# Minibinder variants against the ribonuclease P protein component

The target was the ribonuclease P protein component from Gammaproteobacteria.

Target sequence: MPVPLARFDKSRRLLKAAEFQAVFDKAHYKVGHQHFLVLATRNPLGHPRLGLVIGKKNIRRAVKRNRIKRVVRDTFRLSNPSLDSLDIIFLARKGFDTLLPSQQTTIMRDTWQRLARKVERE

Starting minibinder sequence: QSPEETKRILLEGMDGVWAEHGASRSLREAVKALFRRGDRTSAGMARVASQHSPEDVRALQAAFRDIQ

Modelled complex:
């Protein structure tokens, strides 16, 4: 009966909820923008974890949501190594999809630099 | 924005993504309650998962994968 294995996998998924809980409880670093919010906290892992909360309520069209995910991930991957010790949540707010992709890229590069400066000052 | 308002905004955003993946209101409300308490023990999350259908739990799991 495969049900026990499926239940075991469900338990492993609850650990990821706990990871988001840590950022939820203690967002030590925050970078705000009219069209998004970035929240972060340190992790003990030696590698980053990036979560993207980009819902239909804020960004109606799936094509736009997928583009934003790509921009955020690509700019993050090429960003400052000081971010490698963080758990990070990017939350899209209304209107980020109204910007050109090049504008989104420029803003996200600046955002990661601002976050890195906050982390480095600590 | 105050720390309390920041938490509300994040939790509402996550709830919206969970709903888009088809997680039921019952499951979403139970998980939000766990986040608000700050008690995230394996027993709490496991209990919530055990009280919902496999389809519902799979929807929530998919939502967490896509958020990452």
């Amino acid at each position: 009966m495969p049900v026990p294995l499926a239940r075991f996998d469900k338990s492993r998924r609850l650990l990821k909820a706990a990871e988001f809980q840590a950022v939820f409880d203690k967002a030590h670093y925050k970078v705000g923008h009219q069209h998004f919010l970035v929240l972060a906290t340190r992790n003990p892992l030696g590698h980053p974890r990036l979560g993207l909360v980009i819902g239909k309520k804020n960004i109606r069209r799936a094509v736009k949501r997928n583009r934003i995910k790509r921009v955020v991930r690509d700019t993050f991957r090429l960003s400052n190594p000081s971010l490698d010790s963080l758990d990070i949540i990017f939350l899209a707010r209304k209107g980020f999809d109204t910007l050109l992709p090049s504008q989104q890229t420029t803003i996200m590069r600046d955002t990661w630099q601002r976050l890195a400066r906050k982390v480095e000052r600590e | 924005q105050s720390p309390e308002e920041t938490k509300r905004i994040l939790l509402e955003g996550m709830d919206g993504v969970w709903a888009e993946h088809g997680a039921s209101r019952s499951l979403r409300e139970a998980v939000k309650a766990l986040f608000r308490r700050g008690d995230r023990t394996s027993a709490g999350m496991a209990r919530v998962a055990s009280q919902h259908s496999p389809e519902d739990v799979r929807a929530l799991q998919a939502a967490f994968r896509d958020i990452q």

All structures and binding outcomes below were predicted by computation, and none was measured.

## 1. R65D

R65D left predicted binding essentially unchanged, so the starting design remained the current lead. Binder Arg65, in helix 4, had sat near the similarly charged target Arg13, whereas Asp65 formed salt bridges with target Arg13 and Lys16. The better charge match brought no evident benefit, possibly because water screens surface charges.

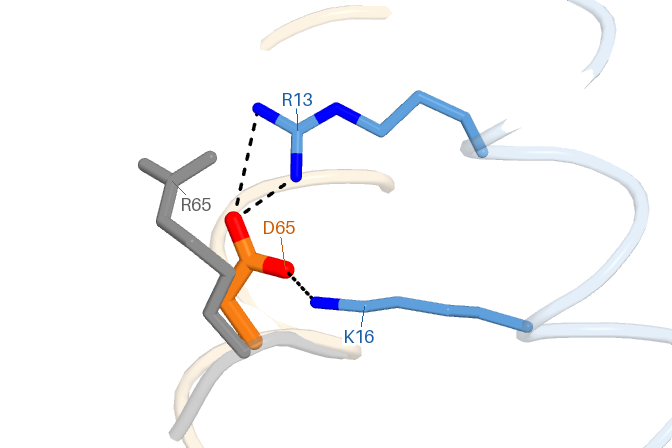
R65D, with the old side chain in gray, the new one in orange and target Arg13 and Lys16 in blue. Only one of the repeated predictions is pictured each time, with dashes for its possible hydrogen bonds; only those that persist from model to model count as bonds in the text.

## 2. F64V

The F64V design was a poorer predicted binder than the current lead. In helix 4, Phe64 had rested against target Ala17, while Val64 met target Lys16 instead. Binder Ile67 also lost contact with target Gly51, as did binder Gln68 with target Phe20. The large aromatic side chain may have helped seat the binder's C-terminal end.

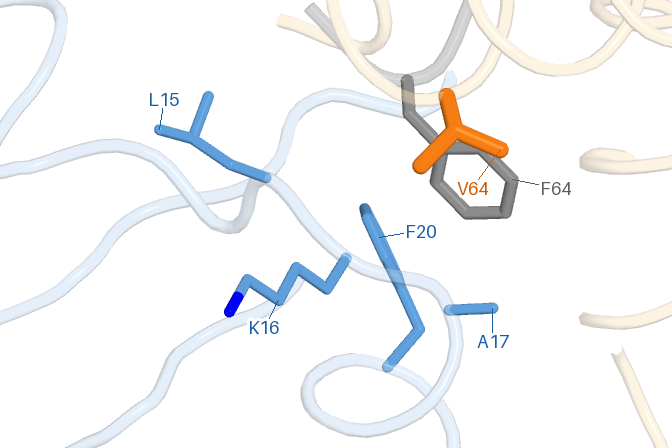
F64V beside target Leu15, Lys16, Ala17 and Phe20.

## 3. K7D

K7D gave a predicted loss in binding. Lys7, in helix 1, had lain against target Phe24 and Asp25, but the shorter aspartate only grazed Phe24. The hydrogen bonds from binder Gln1 and Thr6 to target Lys30 also disappeared, suggesting that the lysine helped position the start of this helix.

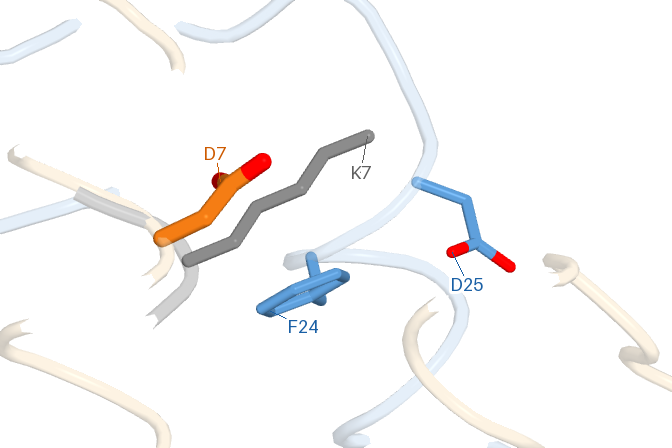
K7D with target Phe24 and Asp25.

## 4. G38L

With G38L, the binder was predicted to bind far more weakly. Gly38, in the loop after helix 2, had made only glancing contact with target Gln21 and Asp25. The mutant could not be placed reliably on the target, so its contacts offered no explanation. The loop may need glycine's small size or backbone flexibility.

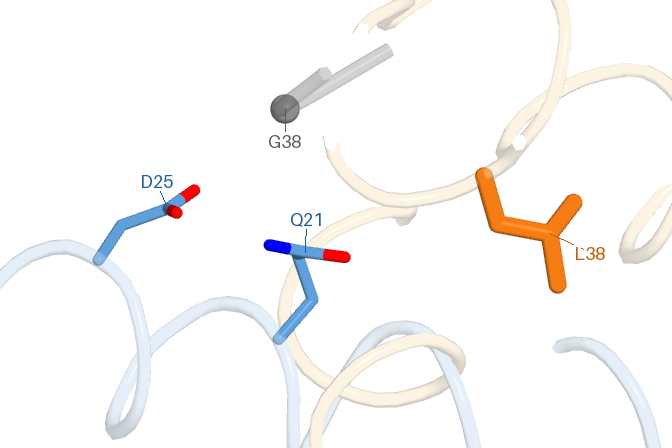
G38L superimposed on the earlier design's pose, near target Gln21 and Asp25.

## 5. L34A

L34A weakened predicted binding. Leu34, in helix 2, had only brushed target Gln21, and Ala34 made no persistent target contact. Elsewhere, binder Met45 came away from target Leu14. Since the leucine had so little direct contact, it may have served mainly to support the binder's own fold.

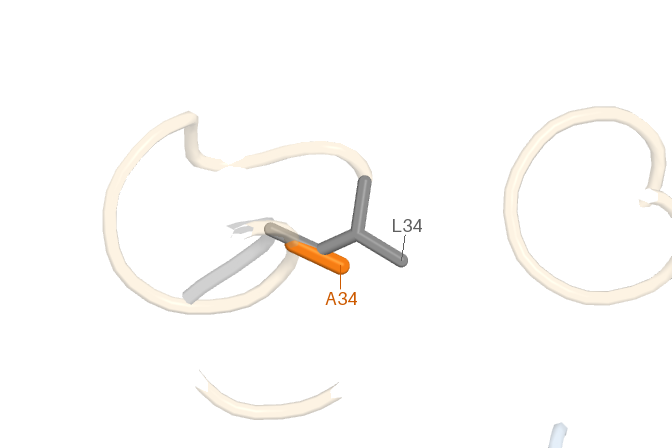
L34A, with no target residue near enough to be shown.

## 6. F35V

A predicted loss followed the F35V mutation. Phe35, in helix 2, had packed against target Gln21 and Phe24 and hydrogen-bonded to Gln21 through its backbone. Val35 kept none of this and merely skimmed target Asp25. Valine was probably too short to fill the space, and a new contact between binder Met45 and target Leu15 did not compensate.

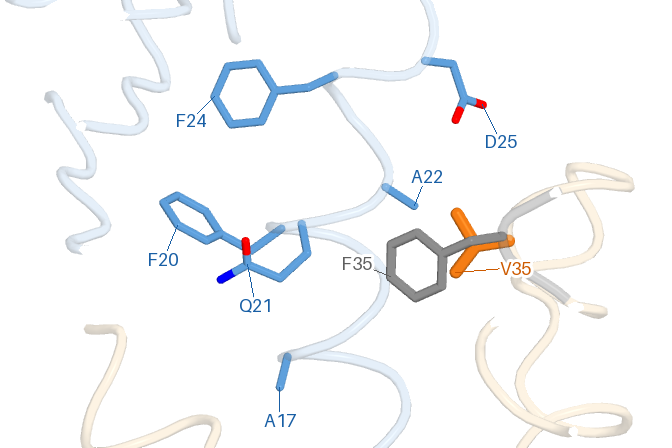
F35V among target Ala17, Phe20, Gln21, Ala22, Phe24 and Asp25.

## 7. L10W

L10W made the design a poorer predicted binder. Leu10, in helix 1, had occupied a hydrophobic patch formed by target Phe24, Leu39, Ile89 and Leu91. Trp10 kept Phe24 and Ile89 and reached target Val53, but lost Leu39 and Leu91. Binder Thr6 also lost its hydrogen bond to target Lys30. The bulky ring apparently fitted the patch less well than leucine.

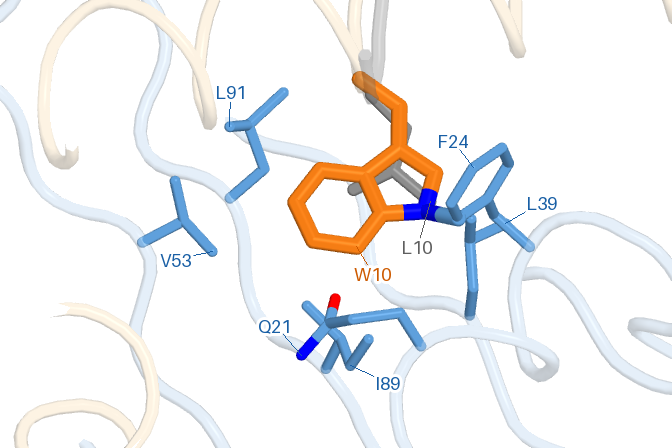
L10W with target Phe24, Leu39, Val53, Ile89 and Leu91.

## 8. Q68I

The Q68I design was predicted to bind more weakly. The binder's terminal Gln68 had contacted target Phe20, and Ile68 retained that contact while adding target Lys16. These contacts did not account for the loss, although a chain end may suit a polar side chain better.

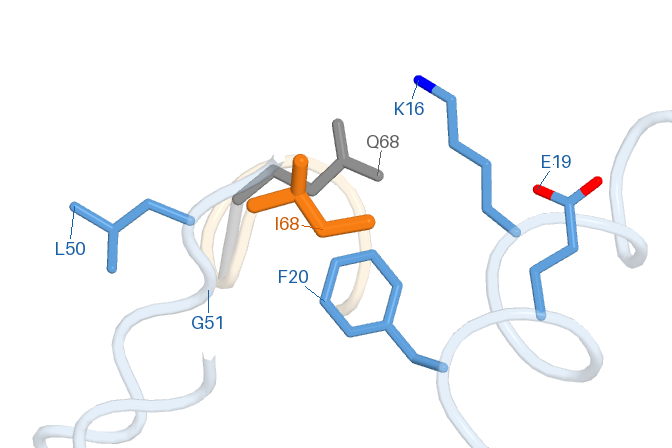
Q68I near target Lys16, Glu19, Phe20, Leu50 and Gly51.

## 9. E20S

E20S produced a predicted loss. Binder Glu20, in helix 1, had lain along target Gly55 and Lys56 and hydrogen-bonded to the Lys56 backbone. Ser20 still touched Lys56 but lacked the hydrogen bond, and binder Gln68 lost contact with target Phe20. A small, neutral hydroxyl was probably a poor substitute for a carboxylate beside this positively charged target loop.

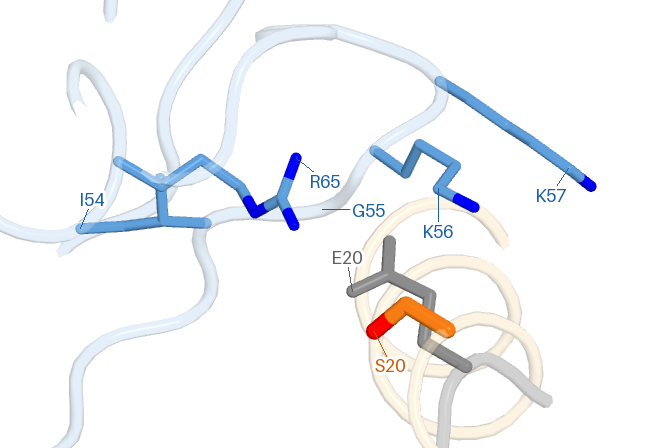
E20S with target Ile54, Gly55, Lys56, Lys57 and Arg65.

## 10. K7M

K7M yielded a far poorer predicted binder. Met7 preserved the lysine's contact with target Phe24 but not that with Asp25. Along helix 1, Thr6 lost its hydrogen bond to target Lys30, Leu10 left target Ile89, and Leu11 left target Phe24. Both methionine and aspartate removed a positive charge beside target Asp25, which may explain why both lost predicted affinity, though not why methionine lost more.

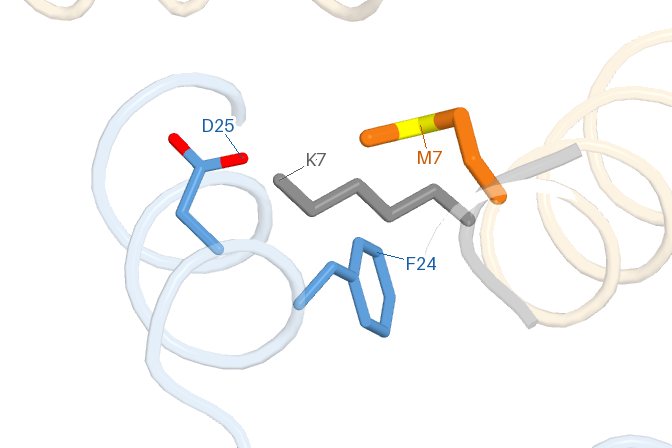
K7M beside target Phe24 and Asp25.

## 11. R40A

R40A gave a predicted gain, and this design became the current lead. Binder Arg40, in the loop after helix 2, had formed a salt bridge with target Asp25. Ala40 gave that up, but settled against target Gln21, and its backbone hydrogen-bonded to Gln21 and to the backbone of target Ala18. The small side chain plausibly let the loop approach the target helix more closely. Contacts also shifted elsewhere: binder Ile67 gained packing with target Leu52, for example, while binder Met45 left target Leu14.

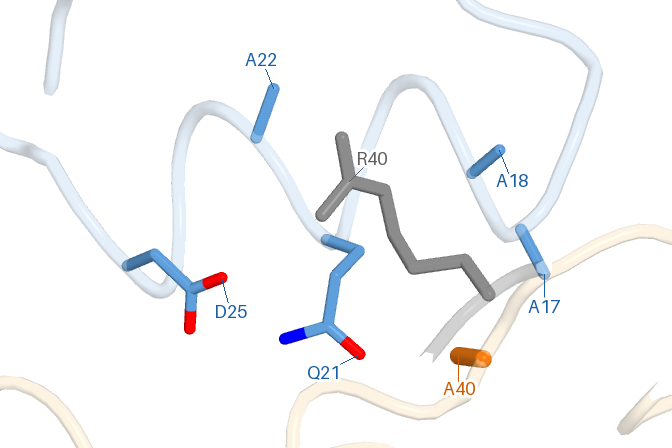
R40A with target Ala17, Ala18, Gln21, Ala22 and Asp25.

## 12. L11Y

Added to the R40A design, L11Y lowered predicted affinity. Tyr11 lay against target Phe24 as the leucine had, but nearby contacts changed. Binder Met14 gained contact with Phe24 while binder Lys7 lost it, and binder Leu10 exchanged target Ile89 for Leu91. The larger ring may have disturbed the fit of helix 1 around Phe24.

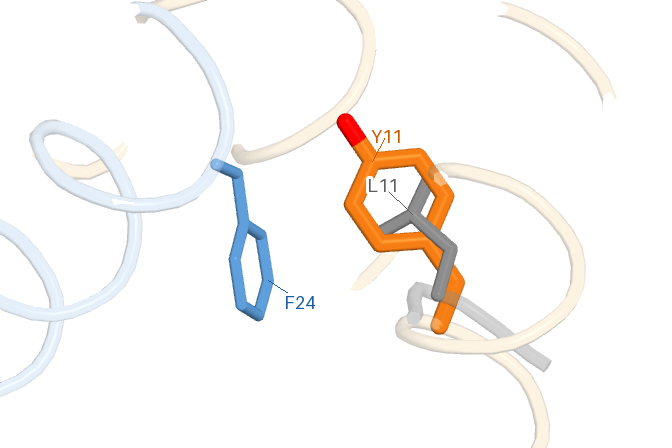
L11Y next to target Phe24.

## 13. I67M

The I67M design was predicted to bind far more tightly and became the current lead, with R40A retained. In helix 4, Ile67 had packed against target Phe20 and Leu52, with a hydrogen bond between its backbone and that of Leu52. Met67 kept this bond and the Phe20 contact but lost the Leu52 packing, while binder Leu10 regained target Leu91. The flexible, unbranched methionine may have fitted more easily beside the target strand, although the contacts did not explain the size of the gain.

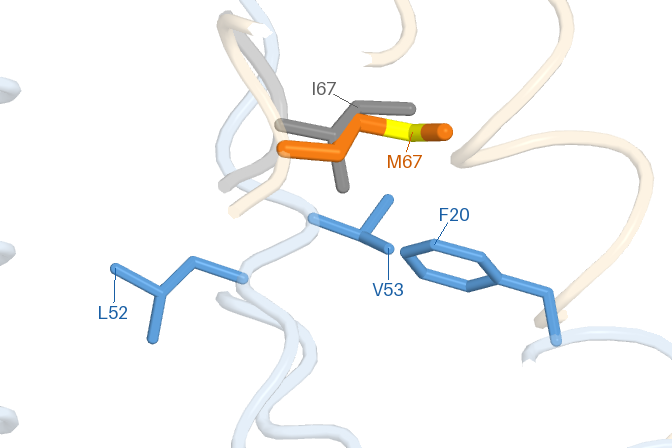
I67M with target Phe20, Leu52 and Val53.

## 14. L10P

L10P caused a large predicted loss relative to the current lead. Pro10 kept the leucine's contacts with target Phe24 and Leu91 but not those with Leu39 and Ile89. Binder Thr6 and Ile9 also came away from target Leu39 and Leu91, respectively. Like tryptophan, proline covered the patch incompletely, and because it cannot donate a backbone hydrogen bond, it probably distorted helix 1 as well.

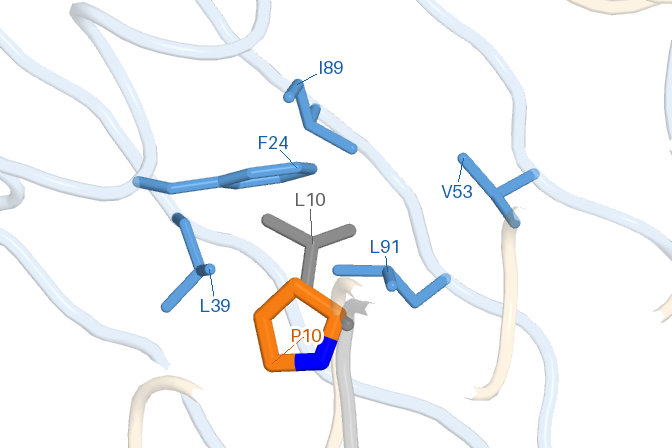
L10P among target Phe24, Leu39, Val53, Ile89 and Leu91.

## 15. E20D

E20D made a better predicted binder and joined R40A and I67M in the current lead. Like the glutamate, Asp20 touched target Lys56 and hydrogen-bonded to its backbone, although it no longer contacted target Gly55. Binder Val17 gained contact with target Val53. Together with E20S, this suggested that the carboxylate mattered and that a shorter side chain positioned it more favorably.

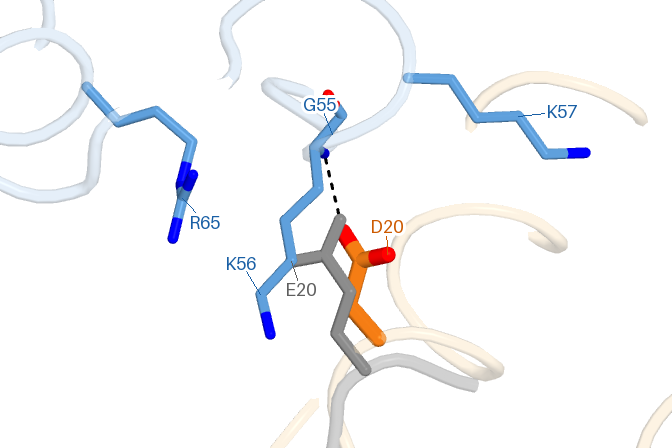
E20D near target Gly55, Lys56, Lys57 and Arg65.

## 16. Q1D

Q1D made no appreciable difference to predicted binding and was not carried forward. At the binder's N-terminus, both Gln1 and Asp1 hydrogen-bonded to target Lys30 through the backbone, an interaction likely to depend little on the side chain.

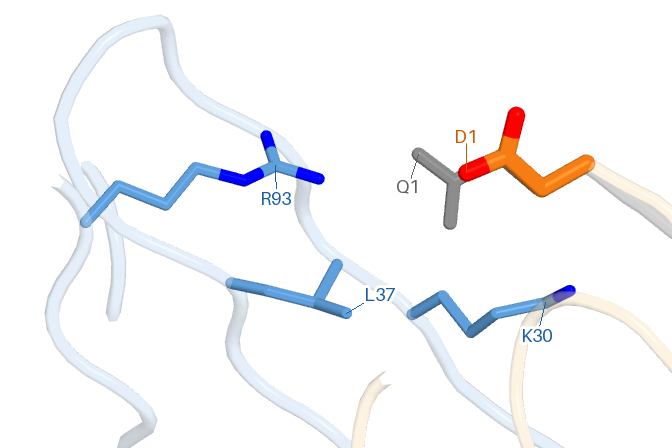
Q1D with target Lys30, Leu37 and Arg93.

## 17. F35R

The F35R design was predicted to bind much more weakly. In the current lead, Phe35 had nestled among target Ala17, Phe20, Gln21 and Phe24. Arg35 hydrogen-bonded to Gln21 and the Ala17 backbone but packed only against Phe24. The adjacent binder loop also lost the backbone hydrogen bonds that Asp39 and Ala40 had made to the target. As with valine, the loss of aromatic packing was a likely cause, and new polar contacts did not offset it.

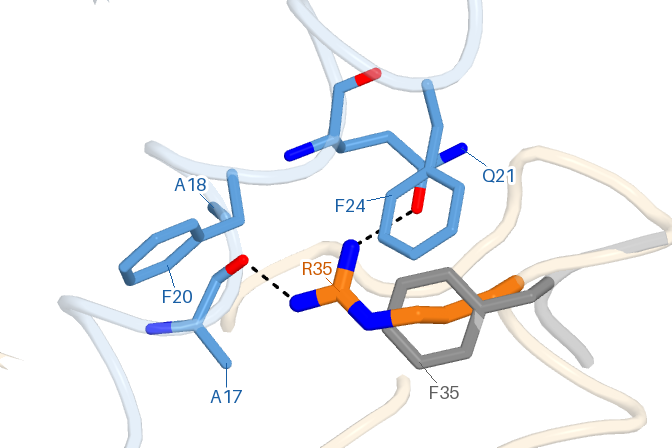
F35R among target Ala17, Ala18, Phe20, Gln21 and Phe24.

## Final design and target preferences

The best design overall carried E20D, R40A and I67M and was predicted to bind far more tightly than the starting design, with a confidently modelled interface.

Final sequence: QSPEETKRILLEGMDGVWADHGASRSLREAVKALFRRGDATSAGMARVASQHSPEDVRALQAAFRDMQ

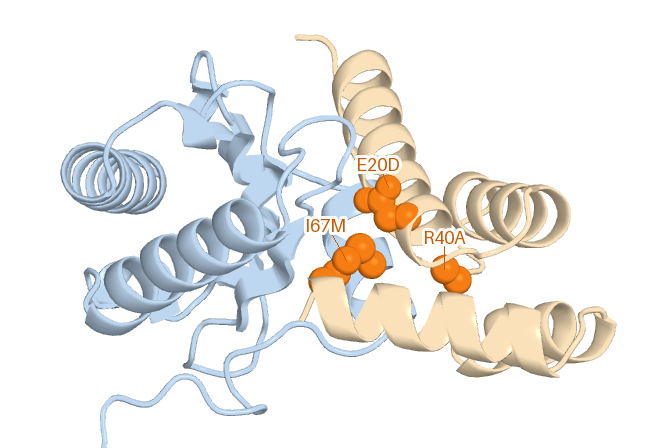
The whole final complex, with the target in pale blue, the binder in pale orange and the E20D, R40A and I67M side chains as orange spheres.

The predictions favored a binder that covered the hydrophobic surface around target Phe20 and Phe24 with well-fitted side chains. Binder Leu10 bridged target Phe24 and the strand residues Leu39, Ile89 and Leu91, with binder Leu11 alongside. Aromatic rings were preferred at binder positions 35 and 64, against the target helix, and a flexible methionine at position 67, where the backbone paired with target Leu52. Binder Ile9, Met14 and Val17 added hydrophobic contacts but were not varied.

Around this core, the predictions favored lysine at binder position 7 beside target Asp25, a short acidic residue at position 20 beside target Lys56, and glutamine over isoleucine at position 68. They also favored small residues, Gly38 and Ala40, in the binder loop facing target Gln21, and leucine over alanine at position 34. Acidic residues at binder positions 1 and 65 brought no predicted benefit. The changes most clearly to avoid, judging by the predictions, were proline at binder position 10, arginine in place of Phe35, leucine in place of Gly38 and methionine in place of Lys7.